Student: Which surface of the target does this nanobody cover?

Tutor: The target is a CinA C-terminal domain-containing protein from Pseudomonadota. The binder covers part of its N-terminal helix, a strand with the following loop, and a long helix near the C-terminus. All structures and outcomes here are a model's predictions, plausible but untested by experiment.

Student: The target sequence is: MQSVEQVVSFLEKYQLSLVTAESCTGGMMASLLAGVPGCGAVLDRGYVAYSPEAKQQCLGVDPGTIARYGLTSEEVAREMALGALDNSEANVALANTGLAEAEGEMDGLVCFACAMLMDGEPWVVSEHLRFDGERNQVREAAARHGLLQLPYYYERLRQAVAAKLPIEAAGG

The starting nanobody, numbered sequentially rather than by an antibody scheme, is: QVQLQESGGGLVQPGGSLRLSCAASGDVSSIEMMGWYRQSPGKQRELVATIFSDGFAAHVYSVKGRFTISRENAKNAWYLQMNSLKPEDTGVYYCHAIGLNLELSWGQGTQVTVSS

Here is the predicted structure of the unmutated complex.
Amino acid sequence: MQSVEQVVSFLEKYQLSLVTAESCTGGMMASLLAGVPGCGAVLDRGYVAYSPEAKQQCLGVDPGTIARYGLTSEEVAREMALGALDNSEANVALANTGLAEAEGEMDGLVCFACAMLMDGEPWVVSEHLRFDGERNQVREAAARHGLLQLPYYYERLRQAVAAKLPIEAAGG
Amino acid sequence: QVQLQESGGGLVQPGGSLRLSCAASGDVSSIEMMGWYRQSPGKQRELVATIFSDGFAAHVYSVKGRFTISRENAKNAWYLQMNSLKPEDTGVYYCHAIGLNLELSWGQGTQVTVSS
């Protein structure tokens, strides 16, 4: 709980308003934040979208992306994050799509994405992890991971925006 | 503040093993999530494995089954056991921690080279 309070403080410090888009975590990222007094200043809204149809209708996920990469993919997570950002008042979105319990190589695989508005344009980063443990342990760990990664996602996105800046000011 | 120091890197042949160590000092009681990242030549730094303060671990797909992150709370240390090493595992490995106020801490990096 202390670390979740620090996530709220981080969002306040950087003037970030968060939207979540969750599949296997079932709303747990939003719920963890909602447990912190004063979270209304930083949490805009949350989406829980399990089915391919819900991802398409609520978050604008392209059915072609699902067909090409599968539901548990960074590509789908990125579109979930971008869709949540576009359909909210937030300036940062955290998304996950995963298989908290599955047979074989996909067991415990969760894909994450973070999208942020920077200079009026959306930027997105993504990653994935395979979590050890039983279904609900995976769901809980994935929700905590996504939230605690915010400083790292923020740093990566700032660096990506900076790298895109033209070199014109350096006097070529 | 948290200070991190990596060790255990080196040169190894494909199929070999290395064990990376990260020792933490300073305000270590605040560390909630820790892990290992790597930066391969010409690529951005990427996550390899993460472990929470309670010992729950996760690994990226490309290393699952070959690498194992672990921690030793009494020593404020975490480790990356790297087995079945491949040339694509070559890079600088950084230990990483998220602590008080979600402050990011990084080690200085240790080189891992896997060459045929």

Binder A58, in CDR2, rests against target L129 and F131. Is A58→G predicted to be enhancing, neutral or detrimental?

Tutor: Enhancing, so this mutant becomes the baseline. G58 only grazes target L129, R130 and F131, but binder M33 now reaches target H145, and binder V60 meets target H128. Removing the methyl group may let the binder settle closer.

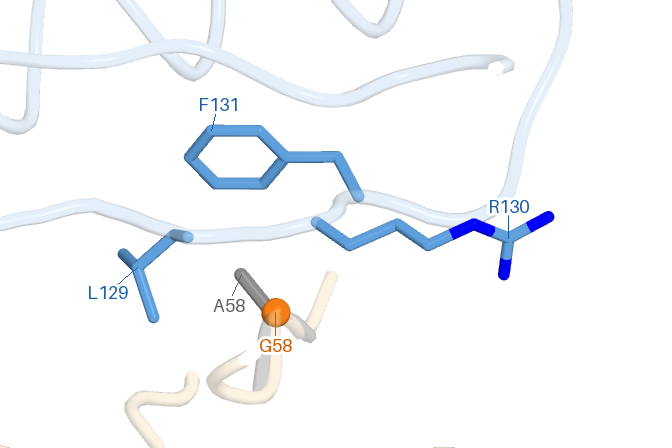
A58→G beside target L129, R130 and F131, with the old side chain gray, the new one orange and target residues blue. In every panel, a dashed line is a polar contact in that particular model; a bond that most other predictions lack is treated as absent in the text.

Student: In CDR3, L100 just brushes target Q2 and Q6. Does L100→M strengthen or weaken the modelled complex?

Tutor: It does neither, and the baseline stays. Methionine merely skims Q6, probably too peripheral a contact to matter.

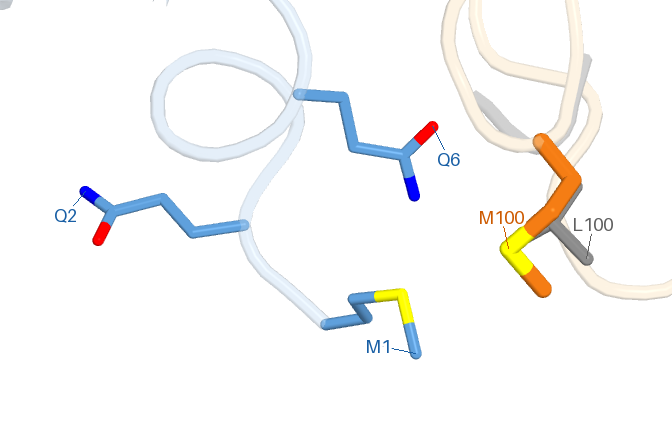
L100→M near target M1, Q2 and Q6.

Student: Nearby, binder L102 sits against target Q6, V7, F10 and P151. Is the L102→S mutant a weaker or stronger partner?

Tutor: Weaker, the prediction says. Serine makes no lasting contact, and binder M104's neighbours on the target are not enough to hold that end unchanged.

Student: Binder position 104 is still the starting leucine, isn't it?

Tutor: Yes, L104, and it loses target Y152, although binder E32 gains a hydrogen bond to target S3. A small polar side chain presumably cannot cover the largely hydrophobic patch that L102 occupies.

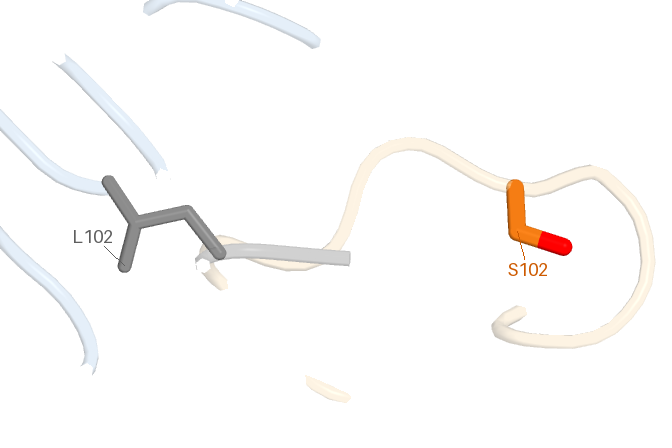
L102→S, with the old binder laid onto the new pose and no target residue close enough to draw.

Student: In CDR2, F56 lies across target F131, D132, G133, Q137 and A141, while L100 hardly touches the N-terminal helix. How would you classify F56→A together with L100→S?

Tutor: Detrimental to predicted affinity. A56 barely reaches target A141, and S100 stays marginal. Losing the ring's broad contact is the likelier cause, but the pair doesn't separate the edits.

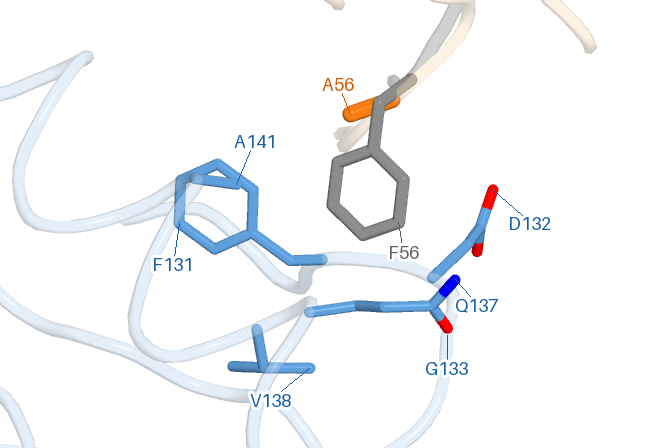
F56→A with target F131, D132, G133, Q137, V138 and A141.

Student: F52, also in CDR2, presses on target A141, R144, H145 and L148. Does F52→E strengthen or weaken the complex?

Tutor: It weakens it, by prediction. Glutamate forms a salt bridge with R144 but gives up the ring's packing, and binder M33 loses target H145. The ion pair apparently cannot repay the lost nonpolar contact.

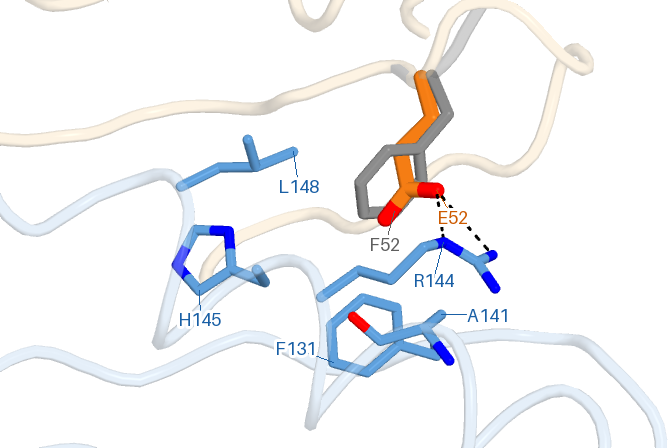
F52→E with target F131, A141, R144, H145 and L148.

Student: A57 in CDR2 lightly touches target R130, F131 and D132, and I98 in CDR3 grazes target L148 and Q149. Is the mutant with A57→G and I98→S a weaker or stronger partner?

Tutor: Much weaker, the model suggests. Both new residues keep only faint contacts, and binder T50 loses target L129. These small changes don't explain so large a drop. Either old residue might support its loop's shape.

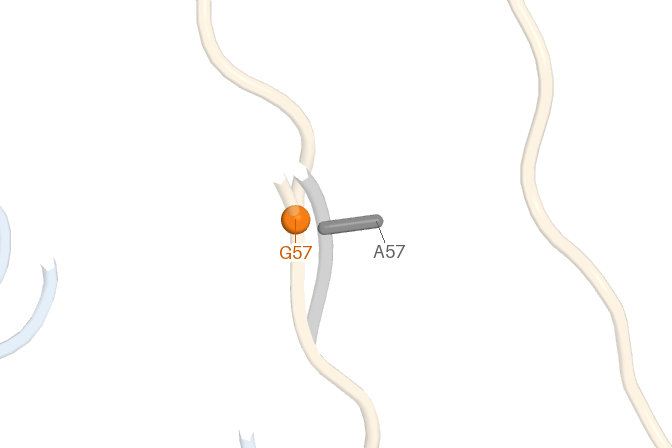
A57→G, with no target residue close enough to draw.

Student: L104, in CDR3, leans on target P151 and Y152. Is L104→M enhancing, neutral or detrimental?

Tutor: Enhancing in the prediction, and it joins G58 in the baseline. Methionine keeps both contacts and adds target E155, although binder M33 loses target H145. The longer, flexible side chain probably reaches further along the helix.

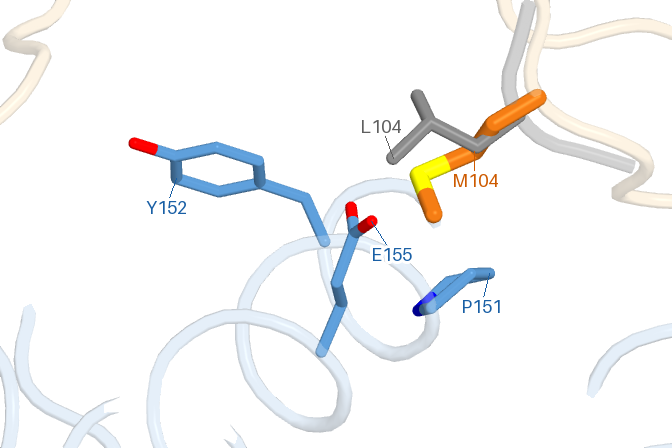
L104→M with target P151, Y152 and E155.

Student: Binder G58 only skims target L129, R130 and F131. Does G58→L strengthen or weaken the complex?

Tutor: It is predicted to weaken it greatly, leaving no reliable pose from which to read contacts. With glycine ahead of alanine and leucine far behind, there seems to be little room against this strand.

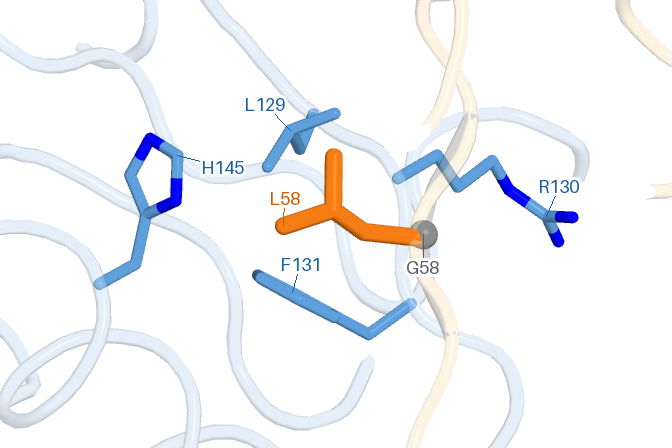
G58→L, laid onto the earlier design's pose, with target L129, R130, F131 and H145.

Student: Binder L100 brushes target Q2, S3 and Q6. Is the L100→I mutant a weaker or stronger partner?

Tutor: Apparently neither, in the model. Isoleucine brushes the same residues, so side-chain shape seems to matter little at this edge. We keep leucine.

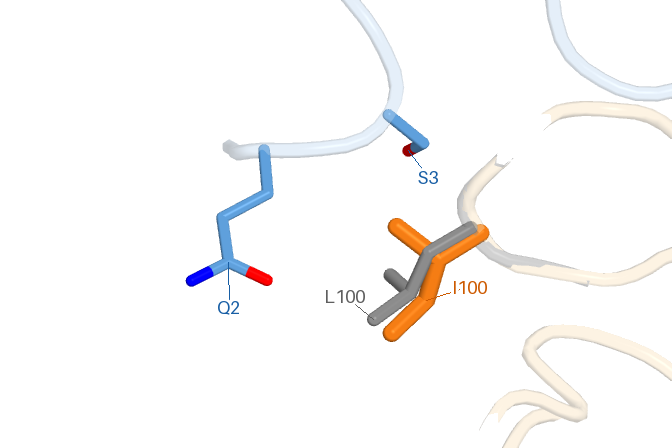
L100→I near target Q2 and S3.

Student: D54, in CDR2, forms a salt bridge with target R144. How does D54→Y classify?

Tutor: Neutral for predicted affinity, so it isn't kept. Tyrosine loses the bridge and only grazes target A141 and R144, while binder M33 regains target H145. The bridge may simply be worth little.

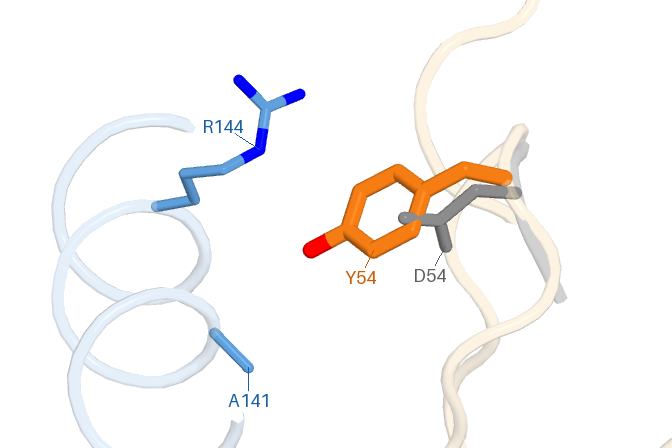
D54→Y with target A141 and R144.

Student: Does D54→S, replacing that same partner of R144, strengthen or weaken the complex?

Tutor: Neither, as computed, and D54 stays. Serine has no persistent target contact, which is further evidence that the bridge is dispensable. Ion pairs exposed to water often contribute little.

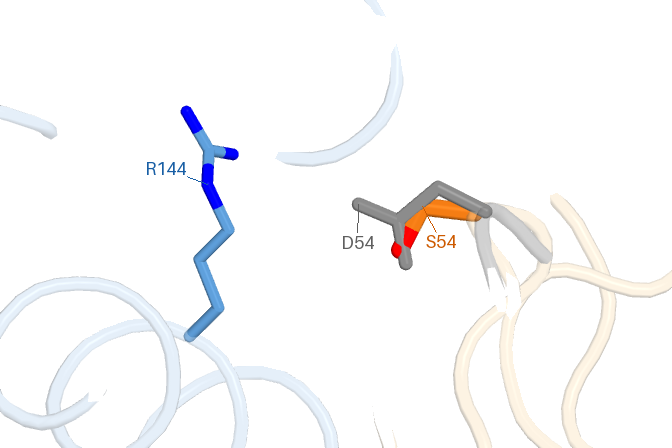
D54→S near target R144.

Student: Binder F52 contacts target A141, R144, H145 and L148, while its neighbour S53 has no steady contact. Do F52→L and S53→N together make a weaker or stronger partner?

Tutor: Stronger, the prediction suggests, and both enter the baseline. L52 keeps A141 and R144, and N53 hydrogen-bonds to R144. Binder N101 gains a backbone hydrogen bond to target Q6, while binder T50 loses target L129. Retaining nonpolar packing while adding a polar contact may explain the gain, but neither edit can take the credit alone.

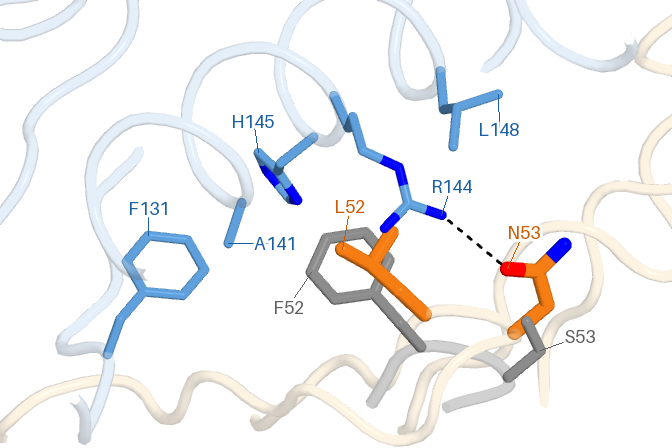
F52→L and S53→N with target F131, A141, R144, H145 and L148.

Student: Binder L102 still covers target Q6, V7, F10 and P151. Is L102→H enhancing, neutral or detrimental?

Tutor: Strongly detrimental, by prediction. Histidine touches target F10 and K13, leaving Q6, V7 and P151, and binder N101 loses its bond to Q6. Like serine, it is probably too polar for this patch, and its flat ring may fit poorly.

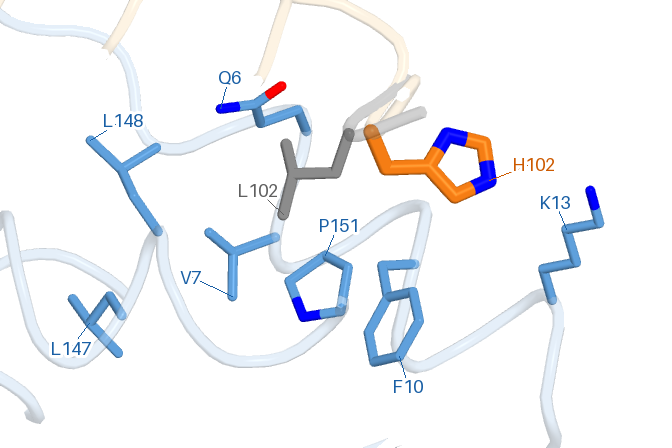
L102→H with target Q6, V7, F10, K13, L147, L148 and P151.

Student: Binder D54 still pairs with target R144. Does D54→E strengthen or weaken the complex?

Tutor: Neither, in the model, so the baseline stands. Glutamate keeps the salt bridge, and binder A57 gains a backbone hydrogen bond with target D132. However, N53 loses its bond to R144, and binder F56 loses target F131 and D132. These shifts may cancel out.

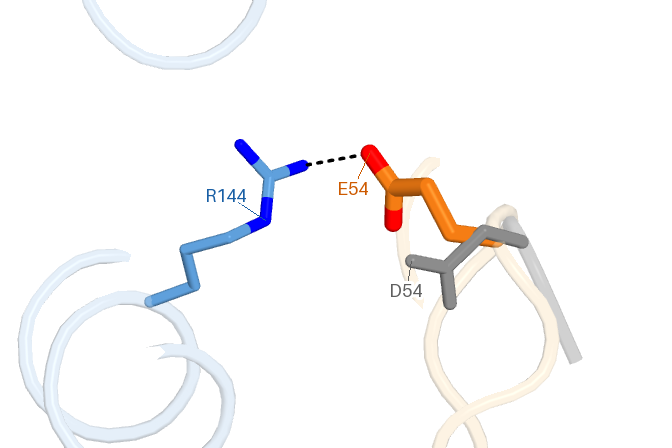
D54→E with target R144.

Student: Binder L52 rests on target A141 and R144, and L102 on Q6, V7, F10 and P151. Is the mutant with L52→V and L102→Q a weaker or stronger partner?

Tutor: Far weaker, as predicted, with no trustworthy pose. Another polar residue at 102 fits the earlier losses, but the shorter valine could contribute too.

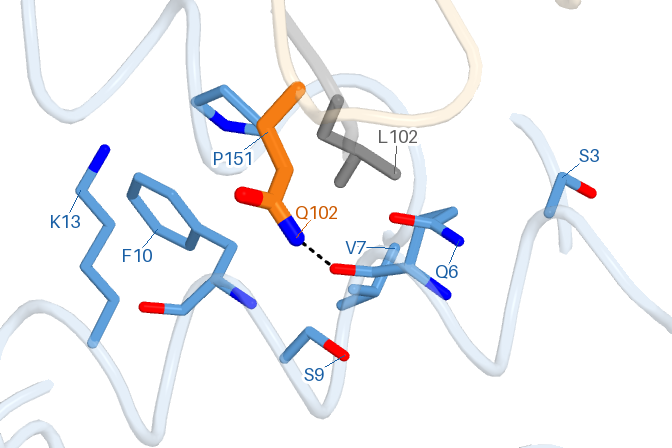
L102→Q with target S3, Q6, V7, S9, F10, K13 and P151.

Student: Which design comes out best overall?

Tutor: The one carrying A58→G, L104→M, F52→L and S53→N. It is predicted to bind far better than the start, with a confidently modelled interface.

Its sequence is: QVQLQESGGGLVQPGGSLRLSCAASGDVSSIEMMGWYRQSPGKQRELVATILNDGFAGHVYSVKGRFTISRENAKNAWYLQMNSLKPEDTGVYYCHAIGLNLEMSWGQGTQVTVSS

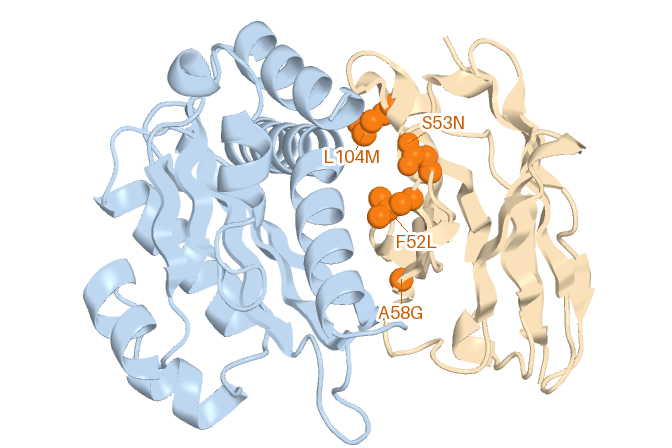
The whole final complex, with the target pale blue, the binder pale orange and side chains that differ from the start as orange spheres.

Student: So what does this target want from a binder?

Tutor: The predictions favor hydrophobic side chains on its helices: leucine at binder 102 against target V7, F10 and P151, methionine at 104 along P151, Y152 and E155, and leucine at 52, paired with N53, beside A141 and R144. They favor glycine at 58, next to the strand where binder H59 bonds backbone to backbone with target R130.

F56, A57 and I98 look worth keeping, though each was changed only as part of a pair. Position 54 tolerates varied chemistry, and 100 accepts methionine or isoleucine. The predictions argue against polar residues at 102, bulk at 58, and trading nonpolar packing at 52 for a salt bridge.